# Design review: a nanobody against phosphopantetheine adenylyltransferase

The target is phosphopantetheine adenylyltransferase from Dehalococcoides mccartyi.

Target sequence: MIAIYPGRFDPVTLGHLSVARRASGFCDRLIIAVFDNPAKPGLFTAAERVDLIKQSVKDLPNVEVHSFSGLMVNFARRMGVSLIIRGLRVGADFEREMEMYVMNRRLDEGIELCCLFSEPQYQYLSASLIKEVVMLGGDSSGLISEHVADALKNKLASA

Starting nanobody, numbered sequentially rather than by an antibody scheme: EVKLVESGGGLVQPGGSLRLSCAASGGTFSEYSMGWYRQTPGKQRDLVADIFTDGRTEYGDSVKGRFTISRDNTKNTVYLQMNSLKPEDTAVYYCARLEVYYSDWDVSFYLYWGQGTQVTVSS

Predicted structure:
Amino acid sequence: MIAIYPGRFDPVTLGHLSVARRASGFCDRLIIAVFDNPAKPGLFTAAERVDLIKQSVKDLPNVEVHSFSGLMVNFARRMGVSLIIRGLRVGADFEREMEMYVMNRRLDEGIELCCLFSEPQYQYLSASLIKEVVMLGGDSSGLISEHVADALKNKLASA
Amino acid sequence: EVKLVESGGGLVQPGGSLRLSCAASGGTFSEYSMGWYRQTPGKQRDLVADIFTDGRTEYGDSVKGRFTISRDNTKNTVYLQMNSLKPEDTAVYYCARLEVYYSDWDVSFYLYWGQGTQVTVSS
């Protein structure tokens, strides 16, 4: 079974990695798919985001990291994927994921969705919280990996 | 609200050409990836062509070299030029728009469809 975990990952957090590691335990291959939208650039380029995730998951031999643009379902079809992994933190996430599933299933009835609850310590973790903590010189341990923290400091210093 | 209206379908002989148009409303058109998909009865919708926000394109294998997708951001319209049409191109053609929602935590992907336009290729 081949699964996809699509997201923005700008940057990748320990919350994201928790979902990815747990998903990698029940599939043959996991593709972490970084969404690349040039009309909405992030703090990191898609290539930078892919590299940061690759470093974070190098100990997981069944995990690949790719970027994609356009329709997620088309990317999933090209990669031979029929299972989508998503994370849930709060009730509003569930409603949003259900809406996405219903709409995407009209394109491909073979698409299934598997949602993993966030671990309690990551329930309120967000990219904007992390950027603020690092910008203010706060301690980001427990929120992001050390190499991600270094990359974020460098990116914010050169901005 | 998203509204996608396809036009330009019809009956054409093998080897002929058609140009499909899809007028889109709702949101800022240049921020969305657009696509054309087709469906024959009893089958899933197949990718015909996608065009991304930066102008890159993708094509289904069966239409490469014959079909061209393009967009006009000033008219909020995406086009599909279909040349060298074959009977197997007979289908309902749907315009699609990728809607992307960005949150603090993640990104969600929504796909909106038009009502479809029939293309029939027969002698």
């Amino acid at each position: 079974m081949i699964a996809i975990y699509p997201g923005r990952f700008d940057p990748v957090t320990l919350g994201h990695l928790s979902v990815a590691r747990r998903a990698s335990g029940f599939c043959d291959r996991l593709i972490i798919a970084v969404f690349d939208n040039p009309a909405k650039p992030g703090l990191f380029t898609a290539a930078e985001r892919v590299d940061l995730i690759k470093q974070s998951v190098k100990d997981l031999p069944n995990v690949e990291v790719h970027s994609f643009s356009g329709l997620m379902v088309n990317f999933a079809r090209r990669m031979g994927v029929s299972l989508i992994i998503r994370g849930l933190r709060v009730g509003a996430d569930f409603e949003r994921e259900m809406e996405m599933y219903v709409m995407n299933r009209r394109l491909d009835e073979g698409i299934e969705l598997c949602c993993l609850f966030s671990e309690p310590q990551y329930q309120y973790l967000s990219a904007s919280l992390i950027k603020e903590v690092v910008m203010l010189g706060g301690d980001s341990s427990g929120l992001i990996s050390e190499h991600v923290a270094d990359a974020l400091k460098n990116k914010l210093a050169s901005a | 609200e998203v509204k996608l209206v396809e036009s330009g379908g019809g009956l054409v002989q093998p080897g002929g050409s058609l140009r499909l148009s899809c007028a889109a409303s709702g949101g800022t058109f240049s921020e969305y990836s657009m696509g054309w998909y087709r469906q024959t009865p009893g089958k899933q919708r197949d990718l015909v062509a996608d065009i991304f926000t930066d102008g890159r394109t993708e094509y289904g294998d069966s239409v490469k070299g014959r079909f061209t997708i393009s967009r006009d951001n000033t008219k909020n319209t995406v086009y599909l030029q279909m040349n060298s049409l074959k009977p197997e191109d007979t289908a309902v053609y749907y315009c699609a728009r990728l809607e992307v929602y960005y949150s603090d935590w993640d990104v969600s992907f929504y796909l909106y469809w038009g009502q479809g336009t029939q293309v029939t290729v027969s002698s």

All structures and binding outcomes here come from predicting and scoring complexes, not from measurement.

## CDR2 and the middle of CDR3

The first candidate, D50S in CDR2, ranks worse than the starting design, which remains the reference. Binder D50 hydrogen-bonds to N74 on a target helix, and serine may be too short to do the same. The mutant cannot be placed reliably on the target, so that explanation is tentative.

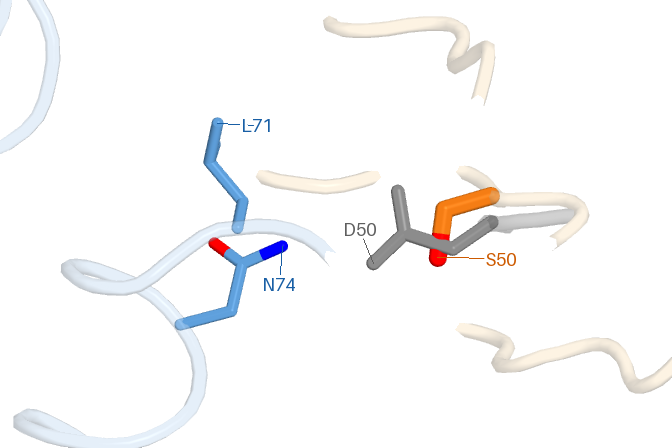
D50S, with the old side chain in gray, the new one in orange, and target L71 and N74 in blue. Each close-up shows one of several predicted models, with close polar atoms joined by dashes; the text follows the consensus of the predictions, so the two can differ.

With D104T in CDR3, predicted affinity is lower. The aspartate rests against target S126 and shares a backbone-to-backbone hydrogen bond with target A127. Threonine could keep such a bond in principle, but its branching or lack of charge may disturb the loop. The modelled pose is too uncertain to tell.

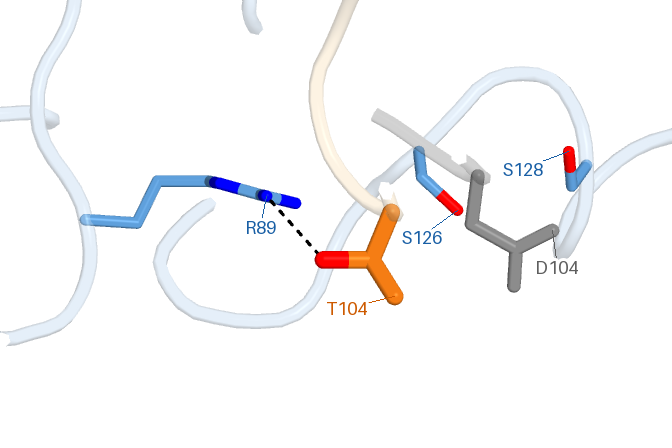
D104T beside target R89, S126 and S128.

D54Q, back in CDR2, is predicted to diminish binding greatly. Binder D54 lies against P38 in a target loop, and glutamine both lengthens the side chain and removes its charge. Either change could matter, but there is no trustworthy pose from which to read new contacts.

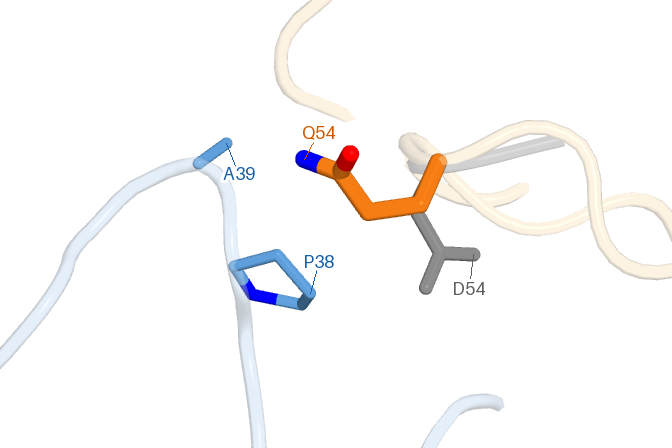
D54Q laid onto the reference pose, with target P38 and A39.

## CDR3 and the neighbouring framework

The candidate carrying Y101R in CDR3 ranks far better. The tyrosine sits against R96 on a target helix, whereas the arginine only grazes target E99. Elsewhere, framework Q44 gains hydrogen bonds to the backbone of target R105, R106 and E109, while binder Y37, L111 and Y112 lose contact with target L71, L107 and M103, respectively. Since the arginine itself touches so little, the benefit may come from a shift in how the nanobody sits. Y101R is carried forward in the new reference.

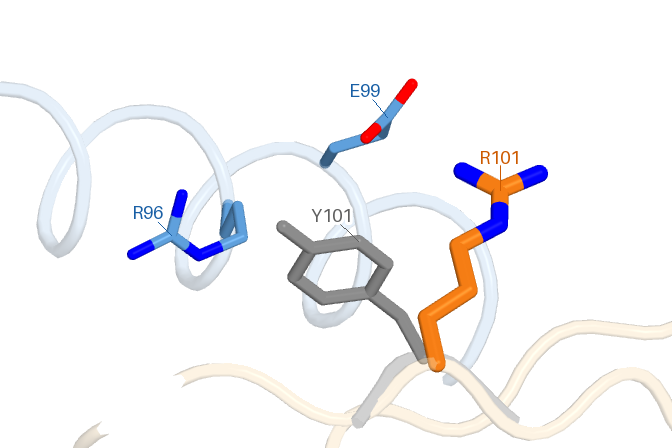
Y101R with target R96 and E99.

Predicted binding is reduced by V107S. This CDR3 valine fits against target G7 and R8, and its backbone hydrogen-bonds to target R86. Serine touches target F35 instead, and binder Q44 loses its bonds to target R105 and R106. New hydrogen bonds from binder D104 and W105 do not compensate, suggesting that a nonpolar side chain helps seat this stretch of the loop.

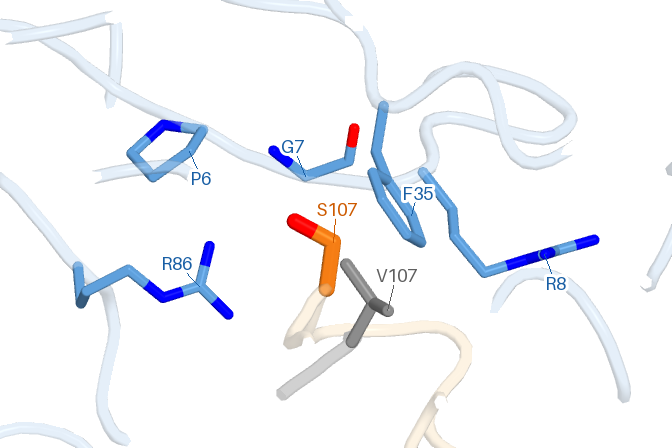
V107S among target P6, G7, R8, F35 and R86.

L98W, near the beginning of CDR3, is far inferior by the score. Tryptophan meets the same target residues as leucine, G70 and L71, so its size brings no new partner. Binder Y37 and L111 regain some packing, but Q44 loses its bonds to the target backbone. The large ring may push the nanobody out of its preferred seating.

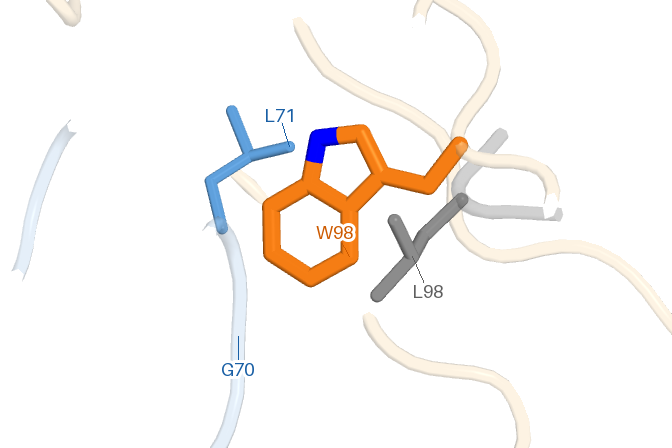
L98W against target G70 and L71.

At the other end of CDR3, L111Y gives much lower predicted affinity. Leucine contacts target L71; tyrosine keeps that contact, reaches target N104 and L107, and hydrogen-bonds to the backbone of target M72. However, binder Q44 loses its bonds to the target backbone, and binder R45 comes close to the similarly charged target R106. The local gains appear to cost a better arrangement along the framework.

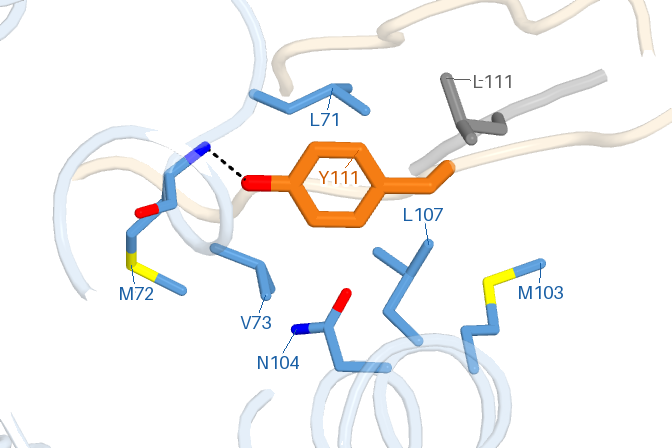
L111Y surrounded by target L71, M72, M103, N104 and L107.

## The CDR2 face

E58Q is predicted to weaken binding sharply. Binder E58 lies along R78 on a target helix and forms a salt bridge with it. Glutamine is nearly the same size but neutral, and it only brushes the arginine, which points to charge as the important property. Binder Q44 also loses its hold on the target backbone.

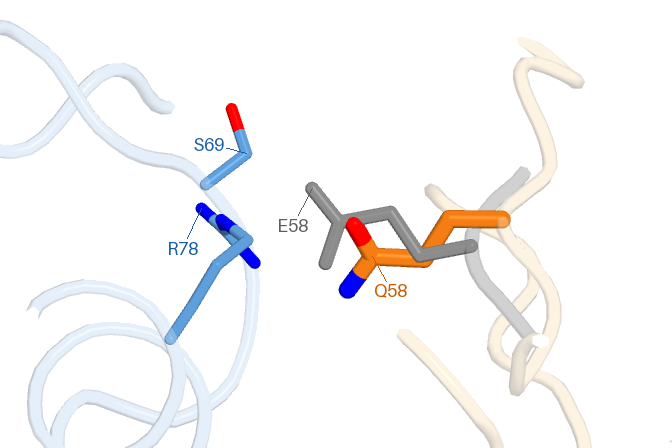
E58Q near target S69 and R78.

The F52I candidate ranks far worse. Phenylalanine covers target S69 and G70, while isoleucine contacts target P38 and S69, leaving G70. Binder L98 also parts from target L71. Glycine leaves the main chain accessible, and a flat ring probably fits that surface better than a branched aliphatic group.

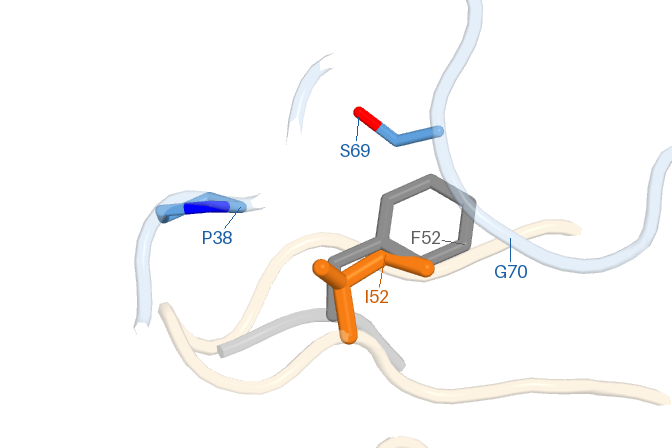
F52I beside target P38, S69 and G70.

With R56T, predicted binding is greatly reduced. Binder R56 spans separate target loops through a salt bridge to D36 and a hydrogen bond to S69. Threonine makes no consistent contact with the target, presumably because it lacks both the reach and the positive charge.

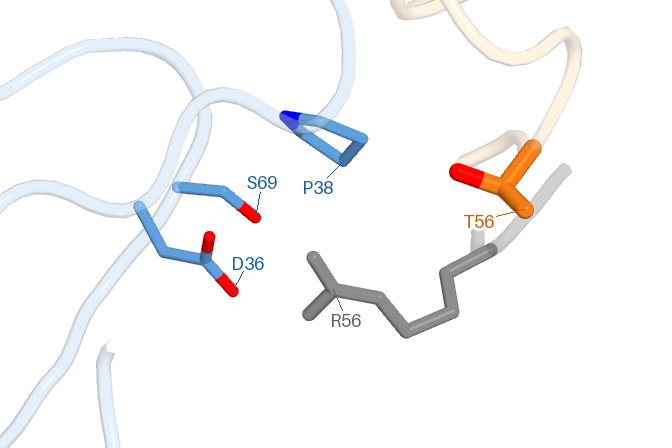
R56T with target D36, P38 and S69.

## The middle of CDR3 and the edge of CDR2

W105F in CDR3 lowers predicted affinity substantially. Tryptophan nestles against target G15, H16 and R89, with a hydrogen bond from its backbone to H16. Phenylalanine retains only the R89 contact, and binder F109 comes away from target M72. The smaller ring seems to surrender much of tryptophan's fit without offering another kind of interaction.

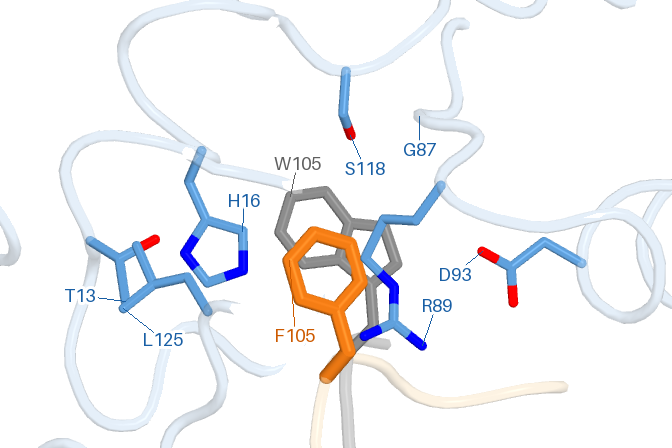
W105F among target residues including T13, H16, R89 and L125.

In CDR2, R56G is far inferior to the reference by the score. Like threonine, glycine gives up the links to target D36 and S69 and finds no lasting replacement. Added flexibility may contribute, but the simplest reading of both mutations is that arginine's long, charged side chain is needed.

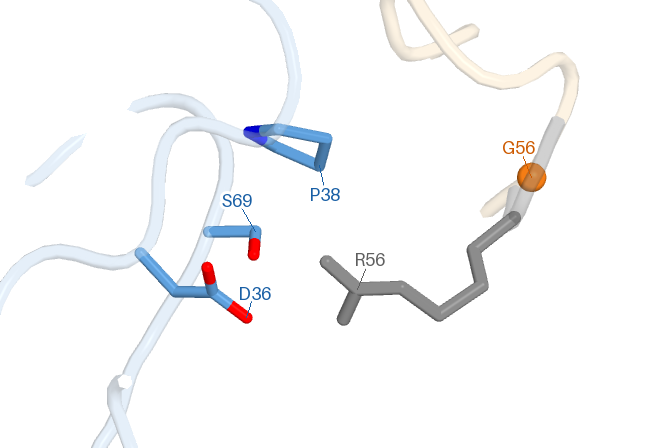
R56G with target D36, P38 and S69.

W105D is predicted to boost binding. Aspartate leaves tryptophan's site at target G15, H16 and R89 to settle against target S126 and A127, hydrogen-bonding to the A127 backbone. Its neighbours rearrange: binder D104 gives up those same partners, V107 leaves target G7, and D106 gains a salt bridge with target R89, though it also approaches the negative target D93. A carboxylate often suits the exposed backbone amides at the start of a helix, which may give aspartate an option that phenylalanine lacks. The reference now carries Y101R and W105D.

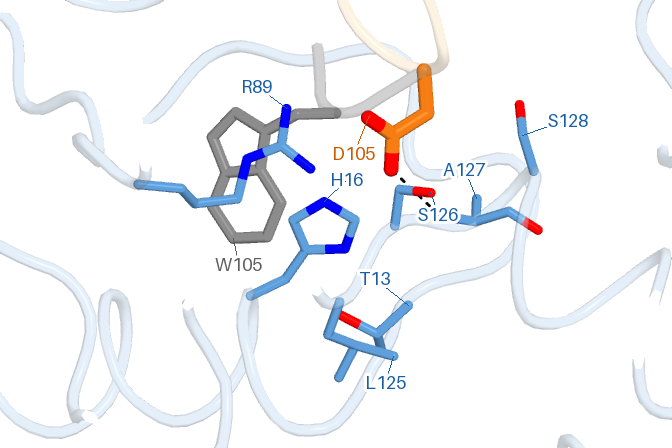
W105D with target residues including H16, R89, S126, A127 and S128.

## The target loops around G70 and P38

Predicted affinity is higher with F109Q in CDR3. In the reference, phenylalanine contacts the hydrophobic target residues F35, F68 and L71. Glutamine lies against target L71 and M72 and hydrogen-bonds to the backbone of G70 and M72, so its amide probably satisfies polar groups that a phenyl ring cannot. Nearby, binder V107 recovers its contacts with target G7 and R86, and binder S103 bonds to target R96 as D106 lets go of it. F109Q joins the reference.

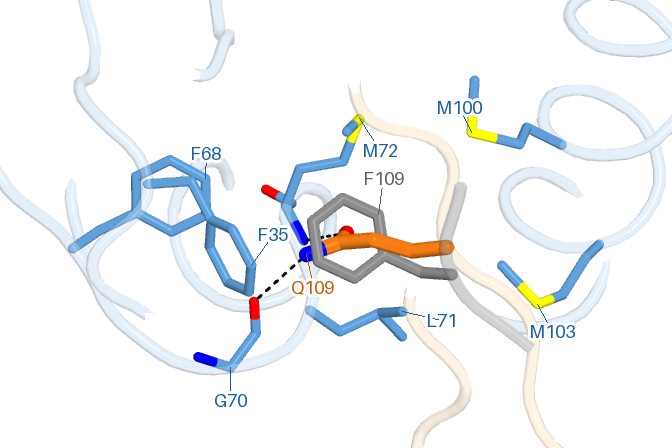
F109Q among target F35, F68, G70, L71 and M72.

D54I in CDR2 ranks far worse. Isoleucine touches target P38 just as aspartate does, but binder R56 loses its salt bridge to target D36, and binder Q44 its bond to target E109. Taken with D54Q, this suggests that the short acidic side chain matters beyond its direct contact, perhaps by positioning R56.

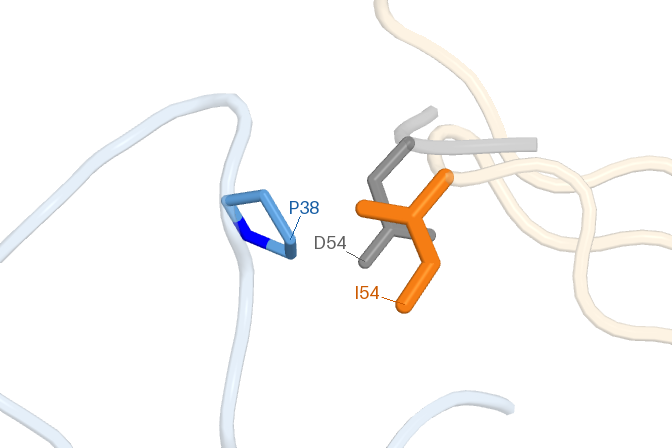
D54I against target P38.

## CDR3 along the M100 helix and the L71 loop

S108E leaves predicted binding essentially unchanged. Serine touches target M100, whereas glutamate lies against target R96 and forms a salt bridge with it. The new ion pair may only repay the lost contact and the cost of stripping water from a charge. The reference keeps serine.

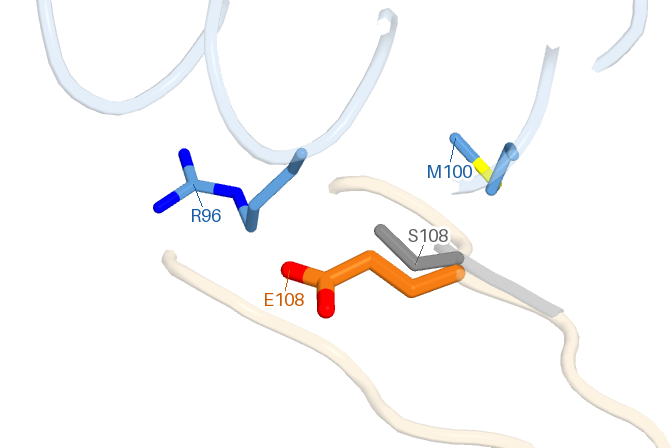
S108E with target R96 and M100.

The L111W candidate is inferior by the score. Leucine now contacts both L71 and M103 of the target, but tryptophan keeps only L71, with binder Y110 taking up M103. As with tyrosine at this position, an aromatic side chain seems too bulky to sit well.

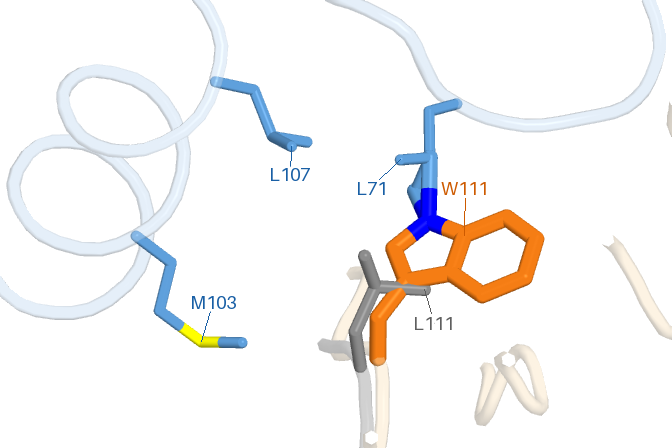
L111W near target L71, M103 and L107.

L98I ranks about the same as the reference and is not carried forward. The side chain's contact moves from target G70 to the adjacent L71. Set beside L98W, this suggests that the position accepts different branching more readily than extra volume.

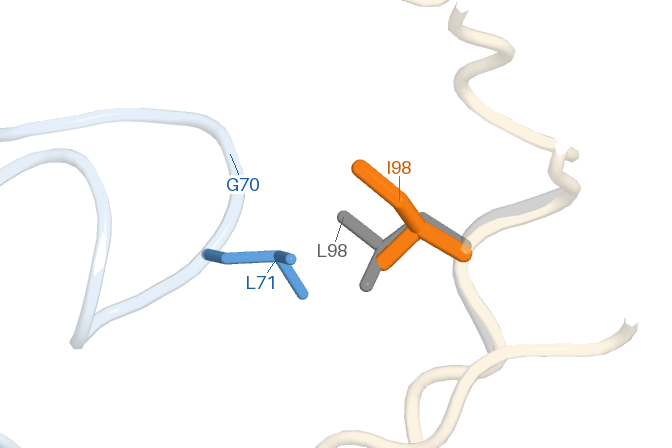
L98I beside target G70 and L71.

## The whole interface

The best design combines Y101R, W105D and F109Q. It ranks far better than the starting nanobody, and its interface is predicted with confidence.

Best sequence: EVKLVESGGGLVQPGGSLRLSCAASGGTFSEYSMGWYRQTPGKQRDLVADIFTDGRTEYGDSVKGRFTISRDNTKNTVYLQMNSLKPEDTAVYYCARLEVRYSDDDVSQYLYWGQGTQVTVSS

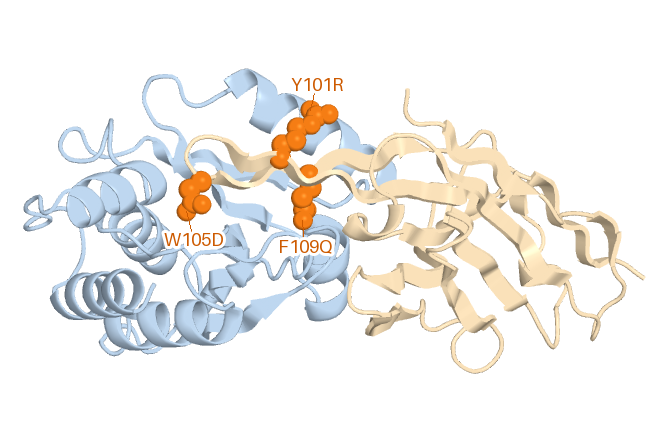
The whole final complex, with the target in pale blue, the binder in pale orange and the side chains changed by Y101R, W105D and F109Q as orange spheres.

In CDR2, the predictions favor complementary charges around a flat ring: R56 paired with target D36, E58 paired with target R78, and F52 lying over target S69 and G70. They also favor aspartate at binder position 54 and, less certainly, at 50 and 104, where the alternatives give unreliable poses. Every neutral replacement tried at these charged positions ranks worse.

In CDR3, the predictions favor polar side chains that can reach the target's backbone, namely aspartate at 105 near target A127 and glutamine at 109 beside target G70 and M72. Compact aliphatic residues suit binder positions 98, 107 and 111, while 108 accepts serine or glutamate. Arginine is preferred to tyrosine at 101, possibly because it lets framework Q44 engage the target backbone between R105 and E109.

The changes to avoid, by these predictions, are large aromatics at binder positions 98 and 111, serine at 107, phenylalanine at 105, and isoleucine in place of the ring at 52. Extra contacts at a mutated residue do not ensure higher predicted affinity, particularly when Q44's hydrogen bonds or the CDR2 salt bridges are lost in exchange.